The target is a protein adenylyltransferase from Archaea, possibly a single domain of it.

Target sequence: MTTQKEIIRTLRRTLPHLMATYGVKRMGLFGSFAKGTSREDSDVDILVEFKKPVGFEFIELAEYIEELLGRRVDILTSEGIKSIRFKEVASDIERSMIYV

Starting minibinder sequence: SRLEYLRFEIKELEKYFEENSGFEELRALLRQLEDIINNDDLSDEERSEEKNKLRDDIKEFVRKEKERGDPDAEDEARIINLIWTLLNAMAAR

A model of the two together, with the target as the first chain:
């Protein structure tokens, strides 16, 4: 059974590779897994900040992490969240986020 | 509300497409997102299925564009990231 602890451990172990290959600056877990309300079919919600303006690599990153965790991953980017300026979503993420 | 905000952001993207010719595939993806947001007849399960279809279509678009090496790739990546963000913001709780 996939747990918050297992997800965080896996991402932290992989983070140097993600930084080198995908240009990740920071990442965090949010949503149901971060809040402890996840179910068997819950997606893994991840916020990613990249070192450079976003390119297509966020899709490749999502696919890589999905294979790594064996479950669906929803990547949101800090650039994307800022672009839509939906403060309620940004605040909710910040309150629940666990840094990797 | 979240739906009103999402509709606003979709309209802003539509204005961008009016000012910038091309981007036929991106326009189709945005229309797909708009249909998901505006179809009040979808059950929660149907809406989730439609969202997953759009995620897959976005992934396929990116795969094809990386292969082509289009000079508009930076603009396309920014727009795709915005569409992706709007799609997944509907699920964030």
């Amino acid at each position: 059974m996939t747990t918050q602890k297992e997800i965080i451990r896996t991402l932290r172990r992989t983070l140097p590779h993600l930084m080198a290959t995908y240009g990740v600056k920071r990442m965090g877990l949010f949503g149901s897994f971060a809040k402890g309300t996840s179910r068997e079919d819950s997606d893994v919600d991840i916020l990613v900040e990249f070192k450079k303006p976003v390119g297509f690599e966020f899709i490749e990153l999502a696919e890589y992490i999905e294979e790594l965790l064996g479950r669906r991953v929803d990547i949101l980017t800090s650039e994307g969240i800022k672009s839509i300026r939906f403060k309620e979503v940004a605040s909710d993420i910040e309150r629940s986020m666990i840094y990797v | 509300s979240r739906l009103e905000y999402l509709r606003f952001e979709i309209k802003e993207l539509e204005k961008y497409f009016e000012e910038n010719s091309g981007f036929e595939e991106l326009r189709a993806l945005l229309r797909q997102l708009e249909d998901i947001i505006n179809n009040d007849d979808l059950s929660d399960e149907e809406r989730s299925e439609e969202k997953n279809k759009l995620r897959d279509d976005i992934k396929e678009f990116v795969r094809k564009e990386k292969e082509r090496g289009d000079p508009d790739a930076e603009d396309e990546a920014r727009i795709i990231n915005l569409i992706w963000t709007l799609l997944n913001a509907m699920a964030a709780r």

The site includes a hydrophobic helical patch (target F56, F58 and I59), a stretch running along a strand (target R72 to T77) and a loop (target I84 to F86). Binder helices 3 and 4 cover the patch and strand, while helix 1 meets the loop. All structures and binding outcomes here come from computation, and none from experiment.

Each step is compared with the current lead, initially the starting design. Residues belong to the binder unless marked as the target's.

## Step 1: V62M+L82Y

V62 in helix 3 rests against target F56 and I59, while L82 in helix 4 grazes target S83 and I84. The pair is predicted to be neutral and is dropped. M62 adds target F58 and Y82 packs more closely, but Y5 loses loop contacts, perhaps cancelling the benefit.

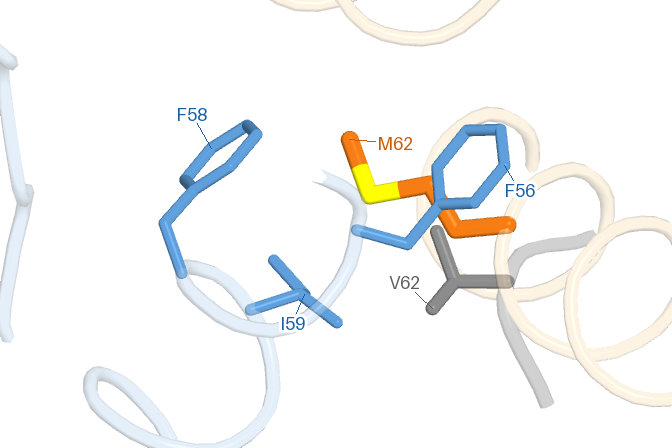
V62M beside target F56, F58 and I59, with the old side chain gray, the new one orange and target residues blue. Throughout, dashed lines are the polar contacts of just the one model drawn; the discussion ignores those that don't recur across predictions.

## Step 2: A73W+N81I

In helix 4, A73 brushes target F56, and N81 contacts target V54 and F58 and hydrogen-bonds to target T77. Predicted affinity falls. W73 reaches target G55, but I81 keeps only target F58. Lost hydrogen bonds, here and at Y5, may contribute.

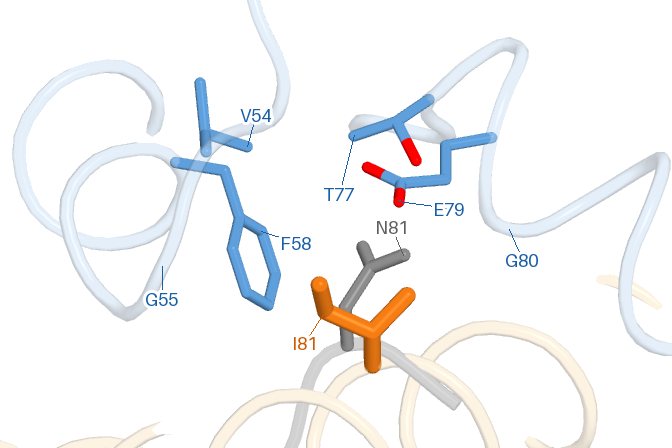
N81I near target V54, F58 and T77.

## Step 3: R2W+K59V+N88D

R2 lies against target F86, K59 forms a salt bridge with target E66, and N88 touches target D74. The predicted loss is large. No reliable pose emerges, so repulsion between D88 and target D74 is only a possible cause.

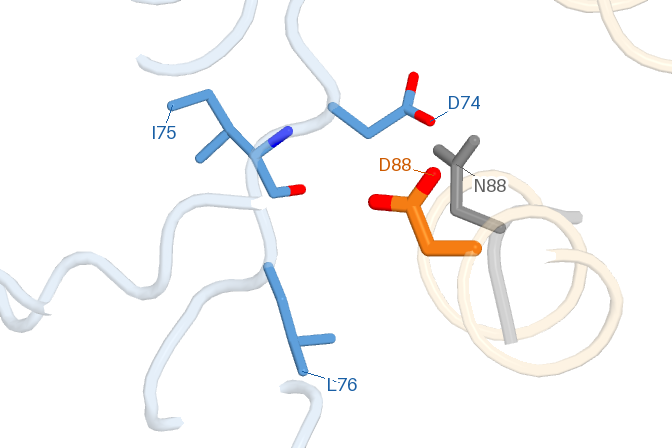
N88D beside target D74, I75 and L76.

## Step 4: Y5R+E9L+V62L

In helix 1, Y5 lies along target I84, R85 and F86, hydrogen-bonding to their backbone, and E9 touches target I84. V62 sits on the hydrophobic patch. The set is computed to be strongly unfavorable. The binder cannot be placed with confidence, though losing the tyrosine is a plausible cause.

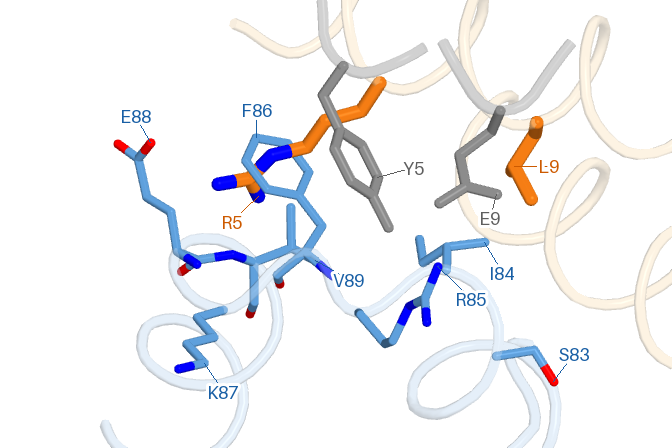
Y5R+E9L laid onto the current lead's pose, near target I84, R85 and F86.

## Step 5: K59T+E76I

K59 contacts target I59, E63 and E66, while E76 skims target F56. The predicted effect is neutral, so the current lead stands. T59 keeps only target I59, but I76 settles on target F56, and new salt bridges from K51 and R55 may compensate.

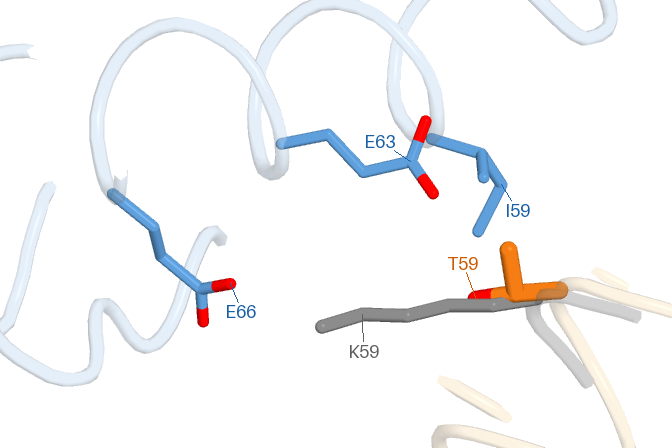
K59T with target I59, E63 and E66.

## Step 6: E65Y+A77I+I80T

E65 and A77 touch target F56, and I80 touches target F58. The combination is predicted to be deleterious. Y65 and I77 gain no partners, and T80 shifts to target F56. A smaller, polar threonine may suit this hydrophobic patch poorly, although helix 1 also loses loop contacts.

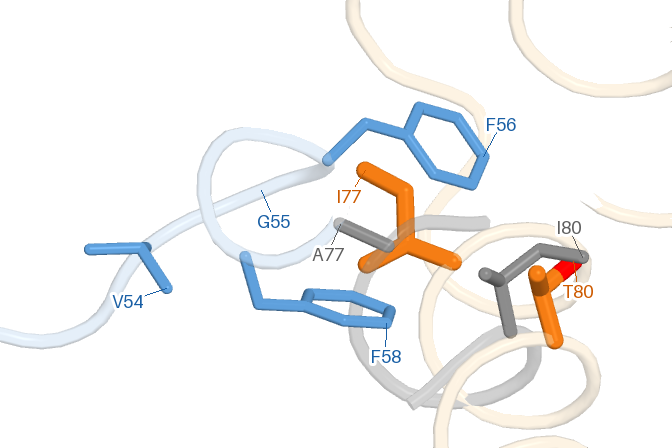
A77I+I80T near target G55, F56 and F58.

## Step 7: E9D+V62I+L82F

E9 and, lightly, L82 touch target I84, while V62 meets target F56 and I59. The predicted effect is negative. I62 keeps the same partners, D9 moves to target R85, and F82 meets target S83. With Y5 also leaving target I84, poorer coverage of that hydrophobic residue may matter.

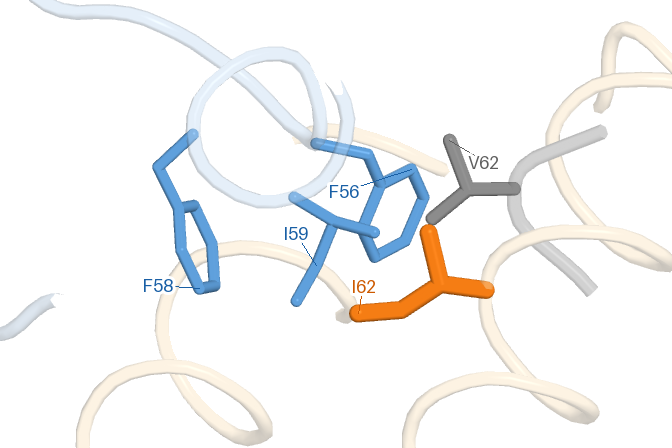
V62I beside target F56, F58 and I59.

## Step 8: K59M+K66F+L82I

K59 and K66 pair with target E66 and E60, respectively, and L82 grazes the loop. Predicted affinity falls sharply. M59 and F66 touch target F56, but both salt bridges vanish and I82 has no steady partner. Since step 5 tolerates losing K59, suspicion falls more on K66F or on weakened loop contacts.

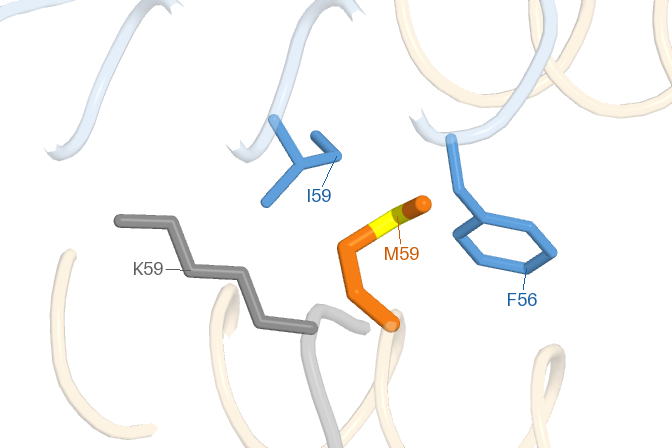
K59M near target F56 and I59, with the old binder laid onto the new pose.

## Step 9: Y5M+N81Y

Y5 hydrogen-bonds to the target loop, and N81 to target T77. The result is a large predicted loss. Y81 bonds instead to the backbone of target V54 and G55, while M5 touches only target F86. Methionine lacks tyrosine's ring and hydroxyl, which may loosen the hold on the loop.

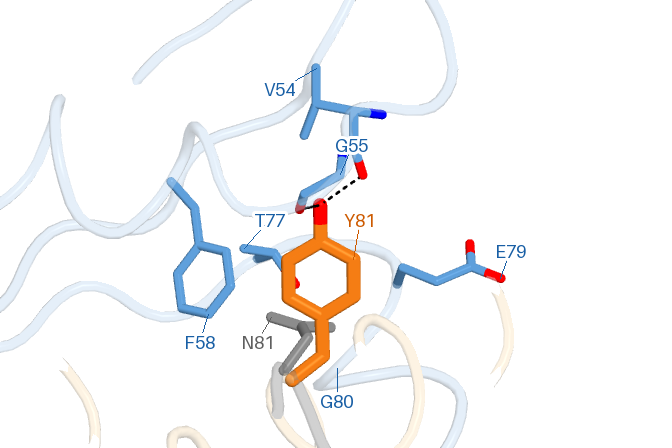
N81Y among target V54, G55, F58 and T77.

## Step 10: Y5F+E76F+N81S

Y5 spans the loop, E76 skims target F56, and N81 contacts target V54, F58 and T77. These substitutions are predicted to be strongly deleterious. F5 loses steady contact, F76 adds nothing, and S81 retains only target F58. The tyrosine hydroxyl may help seat the ring, though its effect is not isolated.

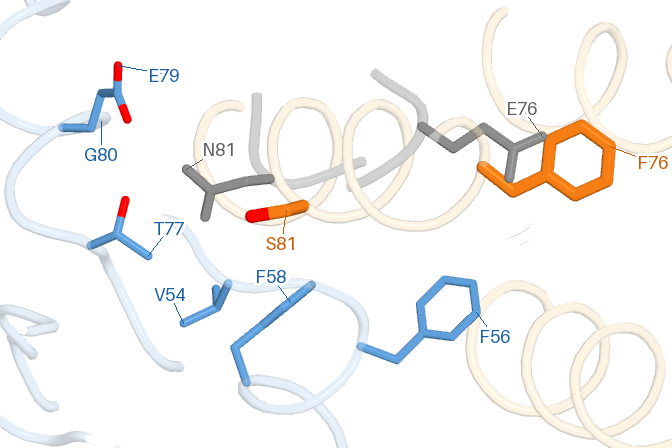
N81S+E76F near target F56, F58 and T77.

## Step 11: F8W+N52Y

F8 in helix 1 brushes target R85, and N52 in helix 3 hydrogen-bonds to target R72. Predicted affinity is about unchanged, and neither substitution is kept. The new rings lie against those arginines, and Y52 hydrogen-bonds to target D43, but lost Y5 contacts may offset this.

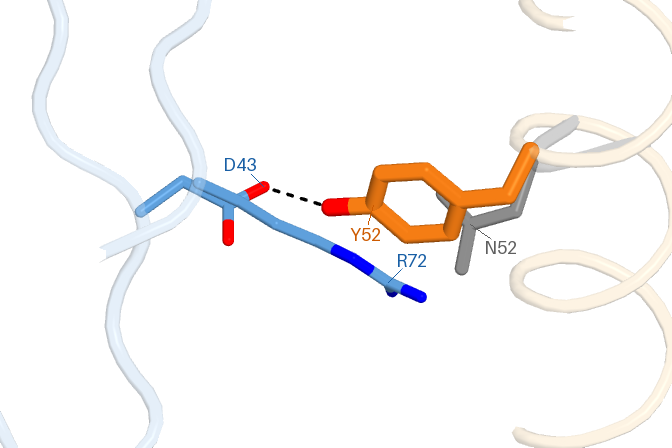
N52Y with target D43 and R72.

## Step 12: R2E+N81L+L82V

R2 touches target F86, N81 bonds to target T77, and L82 grazes the loop. The set is predicted to be neutral and is left behind. E2 and V82 make only glancing contacts, while L81 fits against target F58, E79 and G80. Packing can apparently stand in for the hydrogen bond.

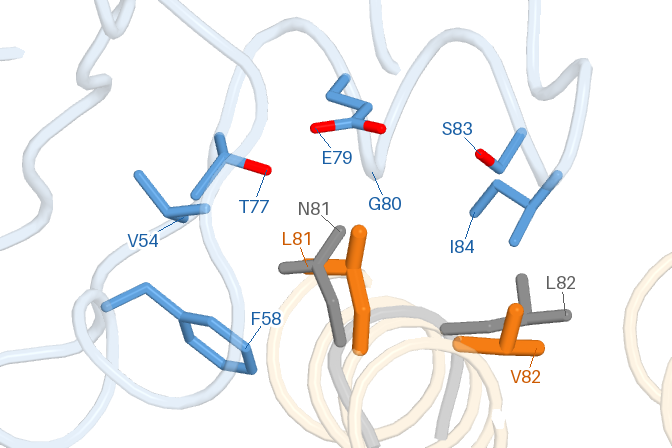
N81L+L82V near target F58, T77, G80 and I84.

## Step 13: E60A+A73Q

Binder E60 has no steady partner, and A73 only brushes target F56. Predicted affinity rises, making this the current lead. The longer Q73 reaches onto target F56, A89 meets target L76, and M90 meets target I84 and F86. This packing may outweigh two lost Y5 hydrogen bonds. A60 makes no steady contact, though removing a charge could help indirectly.

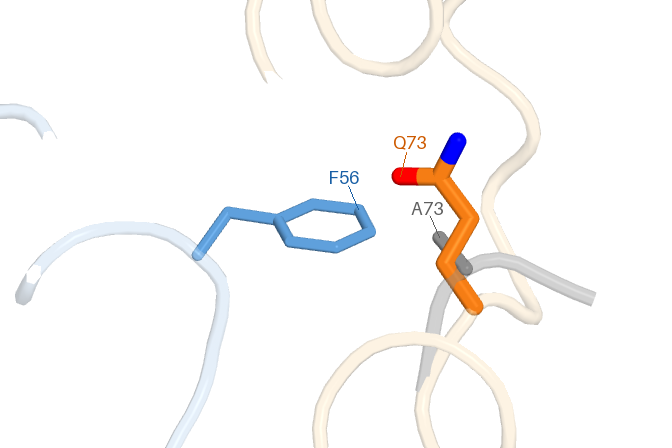
A73Q beside target F56.

## Step 14: F8Y+I80M+N81Q

F8 skims target R85, I80 now touches target F56 and F58, and N81 still bonds to target T77. The predicted effect is strongly negative. Q81 preserves that bond, but Y8 disengages and M80 leaves target F58. Thinner packing along helix 4, including at T85, A89 and M90, may be responsible.

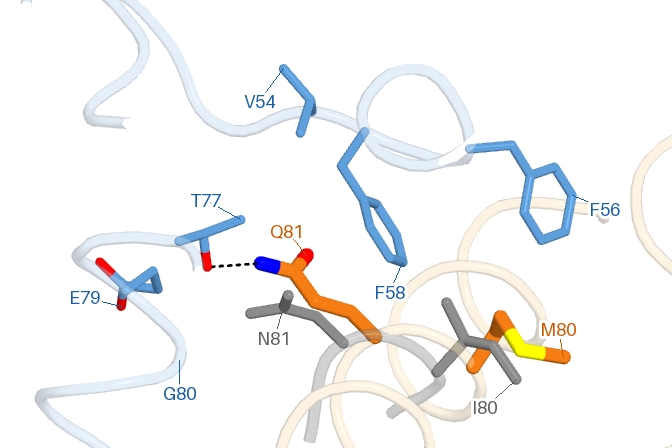
N81Q+I80M near target F56, F58 and T77.

## Step 15: R55E+R63Q+Q73E

In helix 3, R55 and R63 form salt bridges with target D74 and E63, while Q73 in helix 4 rests on target F56. The change is computed to be highly unfavorable. Both bridges disappear and the pose shifts, though E73 keeps its contact. E55 pairs with target R72 but sits near target D43 and D74, suggesting charge repulsion.

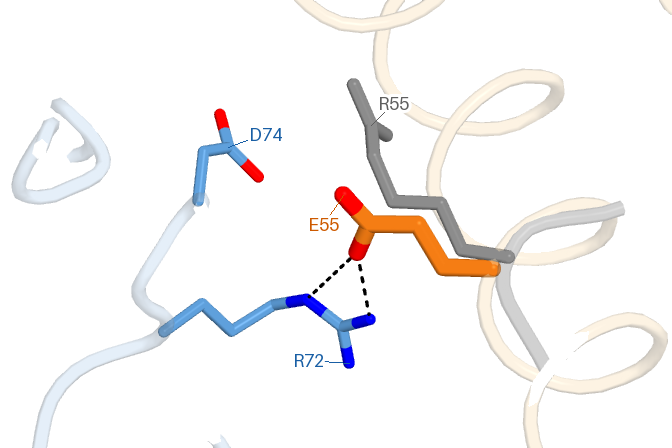
R55E with target R72 and D74.

## Step 16: S48K+N81E+N88I

S48 in helix 3 has no steady partner, N81 bonds to target T77, and N88 now only grazes target D74 and L76. The trio is predicted to be beneficial and joins the current lead. K48 hydrogen-bonds to the backbone of target D41, E81 keeps the bond to target T77, and I88 nestles against target F30, D74 and L76. Positive charge near an acidic loop and hydrophobic coverage of the strands may both help.

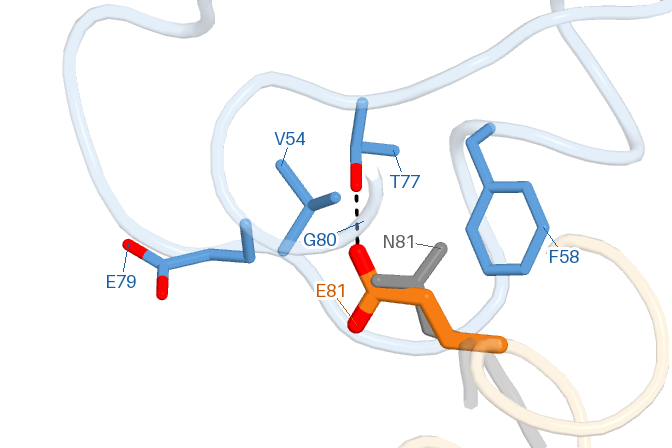
N81E near target V54, F58 and T77.

## Step 17: R27Y+L82Q+A89V

R27 in helix 2 and A89 in helix 4 lack steady contacts in the current lead, and L82 brushes target S83. The result is a predicted gain, and all three are kept. Binder V89 packs against target I84 and V89, and A92 also reaches target V89. With Y27 and Q82 making no steady contact, added hydrophobic packing is the likeliest explanation, though unproven.

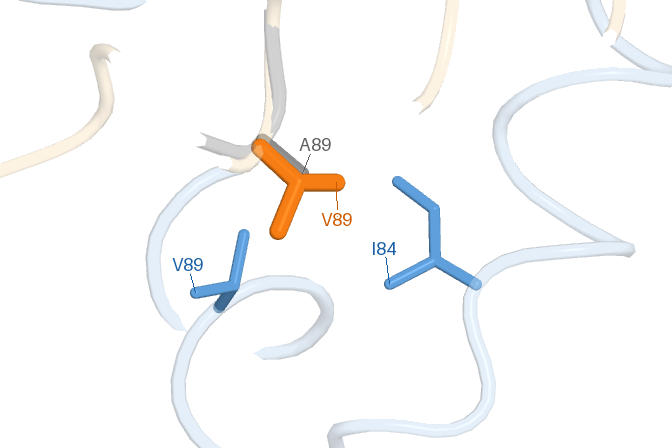
A89V beside target I84 and V89.

## What the target favors

The best design carries E60A+A73Q, S48K+N81E+N88I and R27Y+L82Q+A89V, together a large predicted gain over the start, with a confidently modelled interface.

Final sequence: SRLEYLRFEIKELEKYFEENSGFEELYALLRQLEDIINNDDLSDEERKEEKNKLRDDIKAFVRKEKERGDPDQEDEARIIEQIWTLLIVMAAR

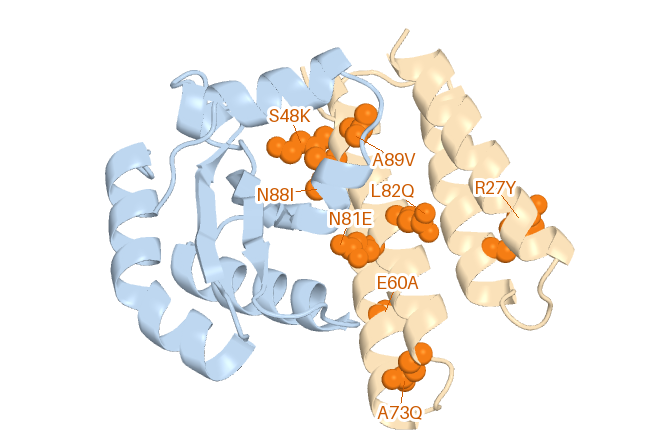
The final complex, with the target pale blue, the binder pale orange and substituted side chains as orange spheres.

The predictions favor broad coverage of target F56, F58 and I59 by hydrophobic F61, V62, A77, I80 and W84, with Q73 also reaching the patch. They favor branched hydrophobic side chains at 88 and 89, extending the packing toward target L76, I84 and V89. Along helix 3, they favor positive residues at 48, 51, 55, 63 and 66, facing the target's acidic groups. Tyrosine appears worth keeping at 5, since every set replacing it brings a large predicted loss. Glutamate fits at 81, although a hydrogen bond to target T77 seems neither necessary nor sufficient.

The predictions discourage acidic residues at 55 or 88 near target D74, removing several salt bridges together, and replacing I80, while extra bulk at 62 or 82 shows no advantage. Because the substitutions always come in groups, each of these preferences remains an inference.